Side-chain choices in a minibinder against a Vibrio DUF1840 protein

The site on this DUF1840 domain-containing protein from Vibrio posed a mixed chemical problem. Its strands offered hydrophobic side chains beside polar backbone groups, while a neighbouring helical region mingled nonpolar and charged residues. A binder had to cover greasy surface without leaving buried polar groups short of partners.

Target sequence: MLVIFSCKNHASVIMFGDIAQEMIRMMGHSGTVPSAILSPNIPEALEKLKSALENEKIQYLNNIETHEEDEGSEQPVSIFIRAYPLLELLNSAAEGECDVMWDTL

Starting minibinder, 94 residues: SKKVEKLLKEAKKYIEESKEELKKAGDDAEERQKVSGKYGAKLLRVVEELLKLPGQLKKILNIFEELAKSKEGKEVLRYLQGEYNIFKFLVANN

The two are predicted to dock like this:
């Protein structure tokens, strides 16, 4: 399953559906597809996503201090790398006061 | 294998088609968005099928690298930037 995130003032973002639903839940949404976040609620959703990603990064860094450096680096880095384009879309939506929608492809 | 070769041919076809359709769209921003979404999805479906087969990470990365070689391909690639970034990371660490 592929999911596309859209808002009027930014290029859409396509990602695999399981990763997309994980990020939608990190935004504080139920993970339902299709759905939307209205423009007044975008700043809160953006901050929730940022906080969730930062918490995962902190947990990863704490685990490095107790384990070998390379062992866990791929999974936390993977989610953060994949999240960056969605963070850009959400920032653009917040600035433009645009709704964000997502649907299956 | 025959399946891998078919999938790589499909990806190359989609890259070439996306370039032609984006050139035809010209300055029509709405049409360019539709084309980029369409071919972004087609390419990710090929990547998804390659991921079901062992040892294809470098071939997957090469699909994105081929897409990145043109202005039009880079436009499609913006829709897929997260996946491109992760496959660069995976290849560099394997």
């Amino acid at each position: 399953m592929l999911v596309i995130f859209s808002c009027k003032n930014h290029a859409s973002v396509i990602m695999f559906g399981d990763i997309a639903q994980e990020m939608i839940r990190m935004m504080g949404h139920s993970g339902t597809v299709p759905s939307a976040i209205l423009s007044p609620n975008i700043p809160e959703a953006l901050e929730k996503l940022k906080s969730a990603l930062e918490n995962e990064k902190i947990q990863y860094l704490n685990n490095i201090e107790t384990h070998e450096e390379d062992e866990g680096s791929e999974q936390p880095v993977s989610i953060f790398i994949r999240a960056y384009p969605l963070l850009e879309l959400l920032n653009s939506a917040a600035e433009g006061e645009c709704d964000v929608m997502w649907d299956t492809l | 294998s025959k399946k891998v070769e078919k999938l790589l041919k499909e990806a190359k076809k989609y890259i070439e088609e996306s370039k032609e359709e984006l050139k035809k769209a010209g300055d029509d921003a709405e049409e360019r968005q539709k084309v980029s979404g369409k071919y972004g999805a087609k390419l990710l479906r090929v990547v998804e099928e390659l991921l079901k087969l062992p040892g294809q990470l470098k071939k997957i990365l090469n699909i994105f690298e081929e897409l990145a070689k043109s202005k039009e391909g880079k436009e499609v690639l913006r829709y897929l930037q997260g996946e491109y970034n992760i496959f660069k990371f995976l290849v560099a660490n394997n």

All structures and binding effects described here were computed, and none was measured. Each trial made one substitution in the incumbent, the best design so far, and was compared with it.

In trial 1, A41->L was predicted to bind more weakly than the starting design. The alanine, on binder helix 2, had only grazed target L2, I14 and L105. The leucine variant could not be placed reliably on the target, so crowding by the larger side chain was only a possible explanation.

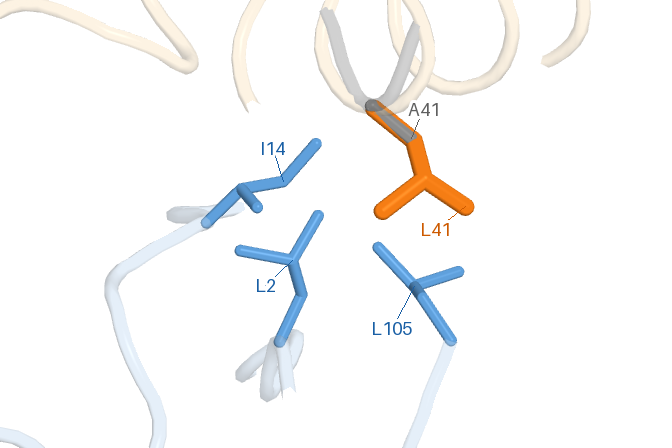
A41->L laid onto the earlier pose, with the old side chain in gray, the new one in orange, and target L2, I14 and L105 in blue. In every panel, a dashed line is a polar contact in that particular model; a bond that most other predictions lack is treated as absent in the text.

Trial 2, E48->K, lowered predicted affinity. The glutamate, also on helix 2, had rested against target F16, and no dependable pose emerged with lysine. Reversing the charge may have been unfavorable here, although that ring contact alone did not explain the result.

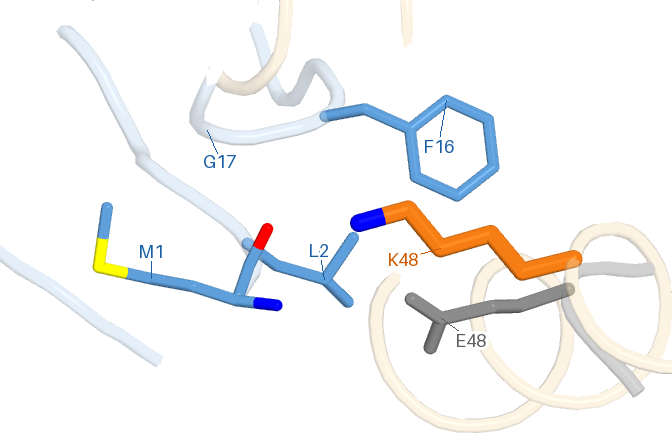
E48->K laid onto the earlier pose, with target M1, L2, F16 and G17.

The calculation disfavored L44->W in trial 3. Leucine on helix 2 had packed against target L2 and I14, a match of aliphatic side chains. The variant's placement was uncertain, but a bulky, rigid indole plausibly did not fit the same space.

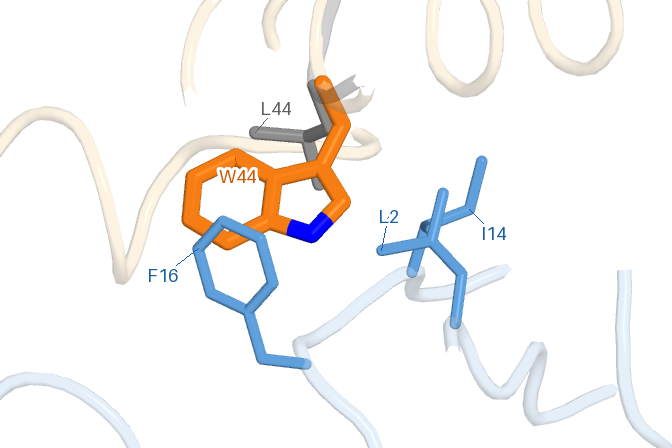
L44->W laid onto the earlier pose, with target L2, I14 and F16.

In trial 4, G40->T scored below the starting design, which remained the incumbent. This helix 2 glycine had just brushed target I14, and the threonine variant had no reliable pose. A branched side chain may have obstructed the close approach that glycine allowed.

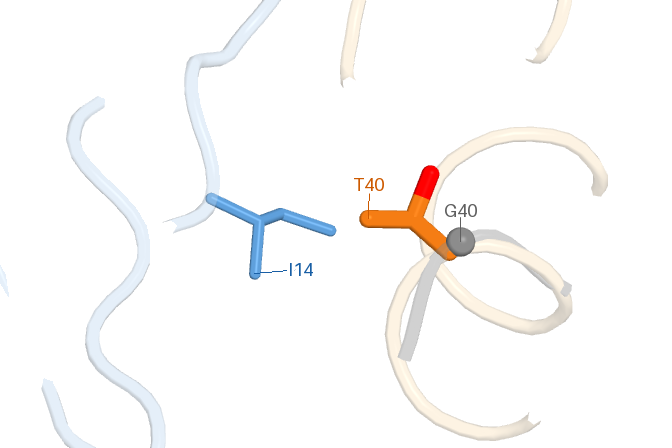
G40->T laid onto the earlier pose, beside target I14.

Trial 5, I86->Y, was predicted to bind much more tightly and became the incumbent. Isoleucine on binder helix 5 had contacted target S78, I81 and R82. Tyrosine kept S78 and R82 but exchanged I81 for E74, and its hydroxyl-bearing ring probably suited these polar neighbours. Elsewhere, binder Q81 gained contact with target P85.

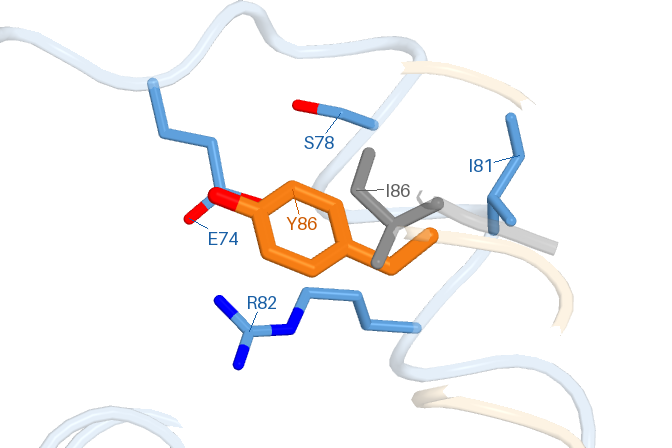
I86->Y with target E74, S78, I81 and R82.

In trial 6, Y86->Q was expected to hurt binding, so tyrosine stayed. Glutamine retained the packing against target R82 but lost E74 and S78. Together with the isoleucine result, this suggested that neither polarity nor greasiness alone matched the reach and broad surface of tyrosine.

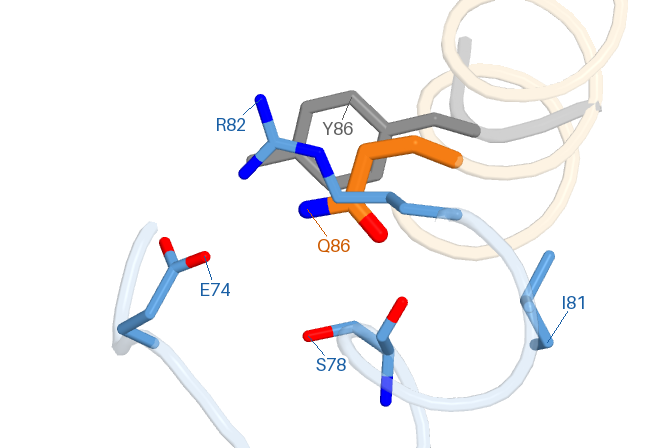
Y86->Q with target E74, S78, I81 and R82.

With G37->V in trial 7, predicted affinity was higher, and the substitution was carried forward. Glycine on helix 2 had scarcely reached target I14, whereas valine nestled against target I4 and L105, plausibly covering unused hydrophobic surface. Binder E83 also gained a hydrogen bond to the backbone of target F16, while binder Q81 lost its contact with target P85.

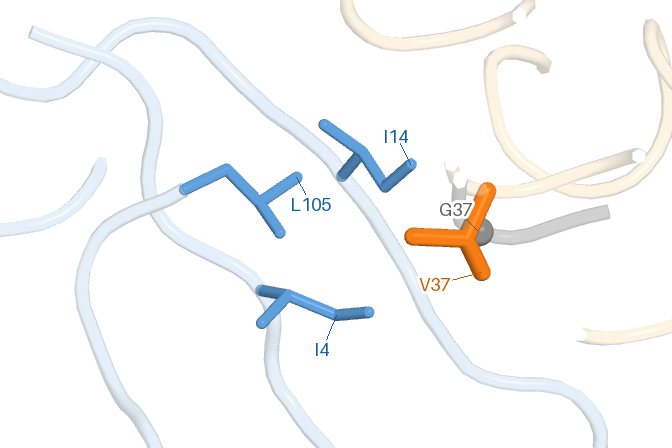
G37->V with target I4, I14 and L105.

Trial 8, Y79->V, scored about level with the incumbent and was not kept. Like tyrosine, valine on helix 4 packed against target S12 and I14 and made a backbone-to-backbone hydrogen bond with I14, so the ring appeared dispensable. A new hydrogen bond from binder Q33 to target S12 and renewed contact between binder Q81 and target P85 brought no clear net gain.

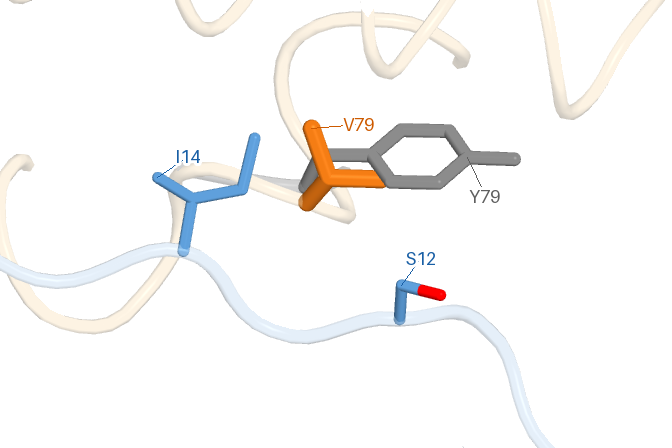
Y79->V with target S12 and I14.

In trial 9, N85->F left predicted affinity essentially unchanged, and asparagine stayed. On binder helix 5 it had lain against target I81, which phenylalanine only skimmed. The added hydrophobic surface apparently found little to cover.

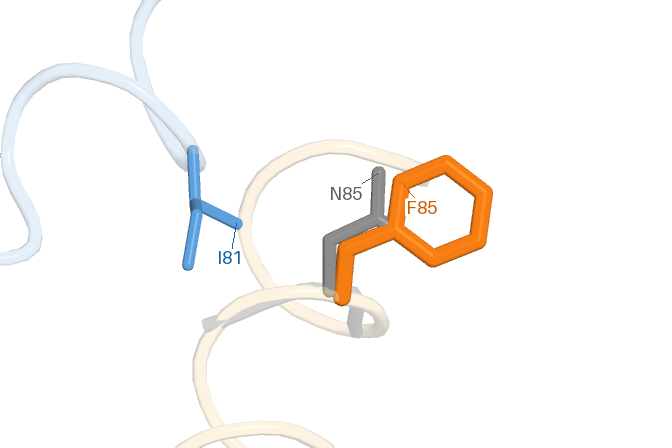
N85->F beside target I81.

Trial 10, E83->R, was strongly disfavored by the calculation. Glutamate on helix 5 had packed against target M15 and F16, hydrogen-bonded to the F16 backbone and formed a salt bridge with target R82. Arginine instead bonded to the backbone of target I14 and touched target P85 in a shifted pose. Binder L44 and R45 lost their packing on target L2, and R45 lost its hydrogen bond to target L105. Binder A41 now packed against target L2, and binder K3 paired with target E74, but binder E49 came close to that same negative charge. Replacing the partner of R82 with a like charge probably drove the rearrangement.

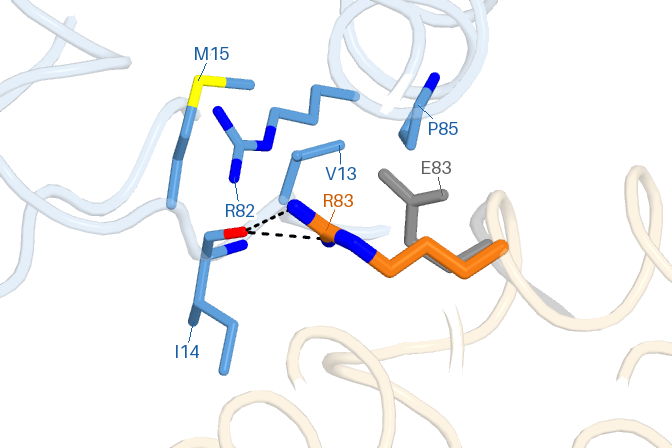
E83->R, with the old binder laid onto the new pose, near target V13, I14, M15, R82 and P85.

In trial 11, E83->K was predicted to bind far more weakly. No trustworthy pose was obtained, but lysine, like arginine, lacked the carboxylate needed to pair with target R82 or accept a hydrogen bond from the target backbone, a likely reason for the loss.

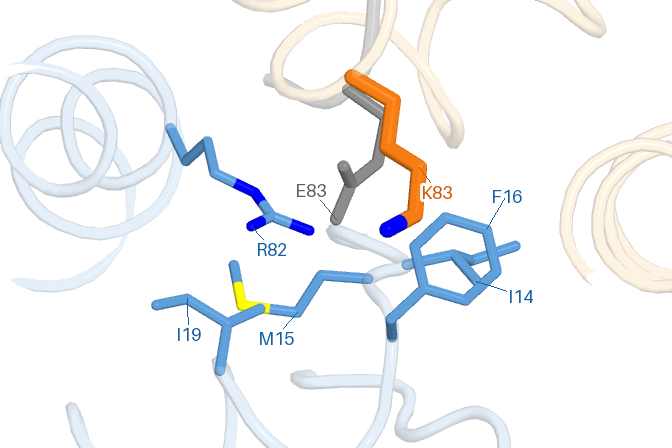
E83->K laid onto the earlier pose, with target I14, M15, F16, I19 and R82.

Trial 12, L80->F, scored above the incumbent and replaced it. Leucine, in a binder loop, had packed against target I14, yet phenylalanine made only glancing contact there. Packing of binder R45 on target L2 and of binder L51 on target F16 also disappeared. The contacts did not explain this improvement.

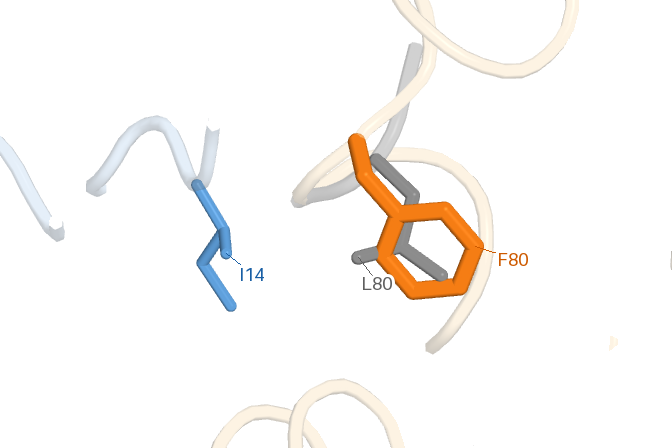
L80->F beside target I14.

With E83->F in trial 13, predicted affinity was much lower. The binder adopted a different pose, with the ring against target I81, R82 and P85, and the glutamate's salt bridge and backbone hydrogen bond were gone. Since a neutral replacement also fared badly, loss of the carboxylate explained the results at this position better than charge repulsion alone.

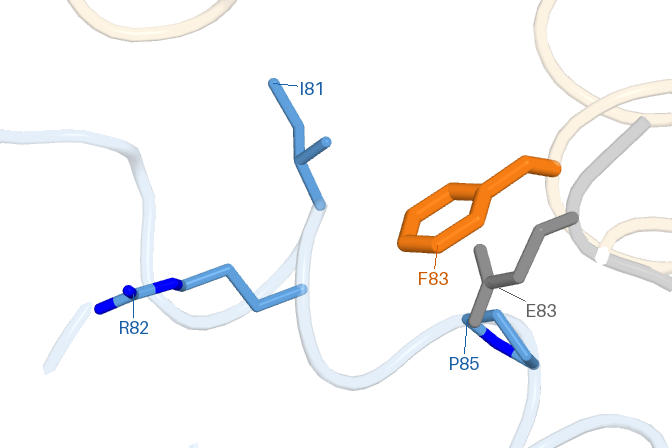
E83->F, with the old binder laid onto the new pose, near target I81, R82 and P85.

In trial 14, F89->I was expected neither to help nor to hurt, and the incumbent stood. Phenylalanine on helix 5 had covered target V77, S78 and I81, while isoleucine reached only I81. The wider coverage seemed to contribute little.

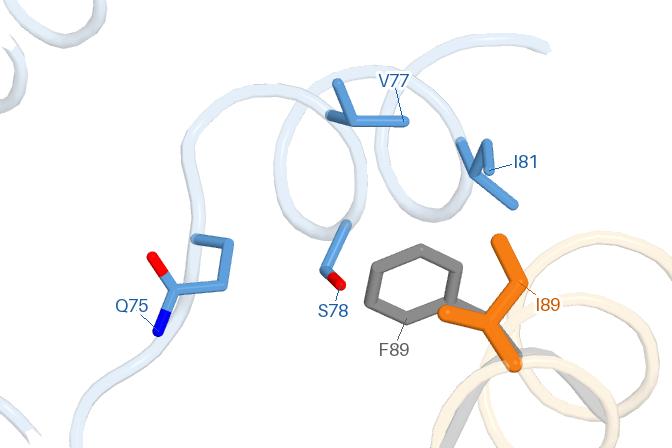
F89->I with target Q75, V77, S78 and I81.

Trial 15, Y79->A, was predicted to bind about as tightly as the incumbent and was not adopted. Alanine gave up the packing against target S12 and I14 but preserved the backbone hydrogen bond with I14, and binder Q33 again bonded to target S12. As with valine, the main chain appeared to matter more than the side chain.

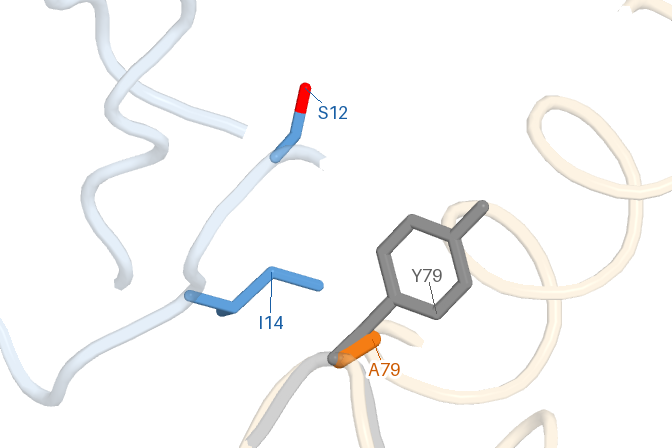
Y79->A with target S12 and I14.

In trial 16, F87->N scored far below the incumbent. Phenylalanine on helix 5 had lain against target F16, and the asparagine variant could not be positioned with confidence. A small polar amide was probably a poor replacement for contact between aromatic rings, although an effect on the binder's own fold was also possible.

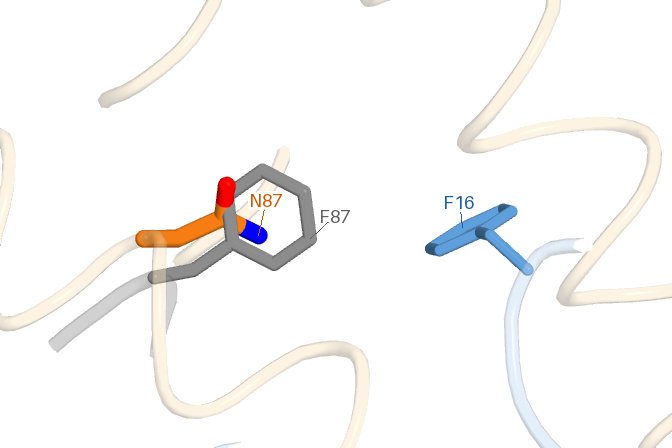
F87->N laid onto the earlier pose, beside target F16.

The best design overall carried G37->V, L80->F and I86->Y. It had a confidently modelled interface and was predicted to bind much more tightly than the starting design.

Final sequence: SKKVEKLLKEAKKYIEESKEELKKAGDDAEERQKVSVKYGAKLLRVVEELLKLPGQLKKILNIFEELAKSKEGKEVLRYFQGEYNYFKFLVANN

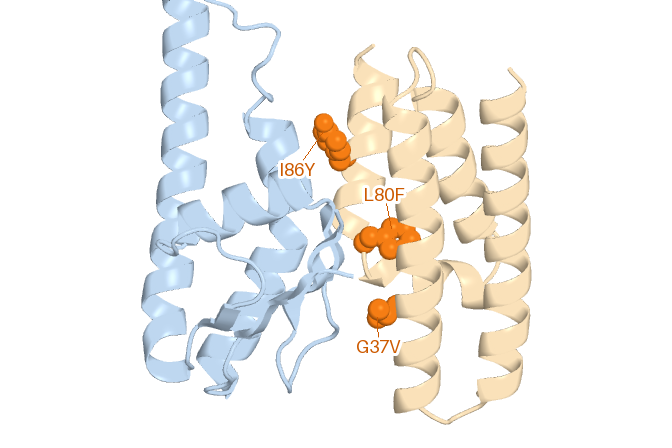
The final complex, with the target in pale blue, the binder in pale orange, and the side chains that differ from the start as orange spheres.

Taken together, the predictions favored a binder that engaged both the target's strands and its helical region. On binder helix 5, they favored glutamate at 83 to link target R82 with the F16 backbone, tyrosine at 86 against target E74, S78 and R82, and phenylalanine at 87 against target F16. On helix 2, they favored valine at 37 and leucine at 44 over the target's hydrophobic side chains, small residues at 40 and 41, and glutamate at 48, which in the final model hydrogen-bonded to the backbone of target M1. Phenylalanine was preferred at binder position 80 for no evident reason, while binder positions 79, 85 and 89 tolerated the replacements tried. The changes to avoid in the binder, according to the calculation, were added bulk at 40, 41 or 44, lysine at 48, glutamine at 86 and, above all, loss of the carboxylate at 83 or the ring at 87.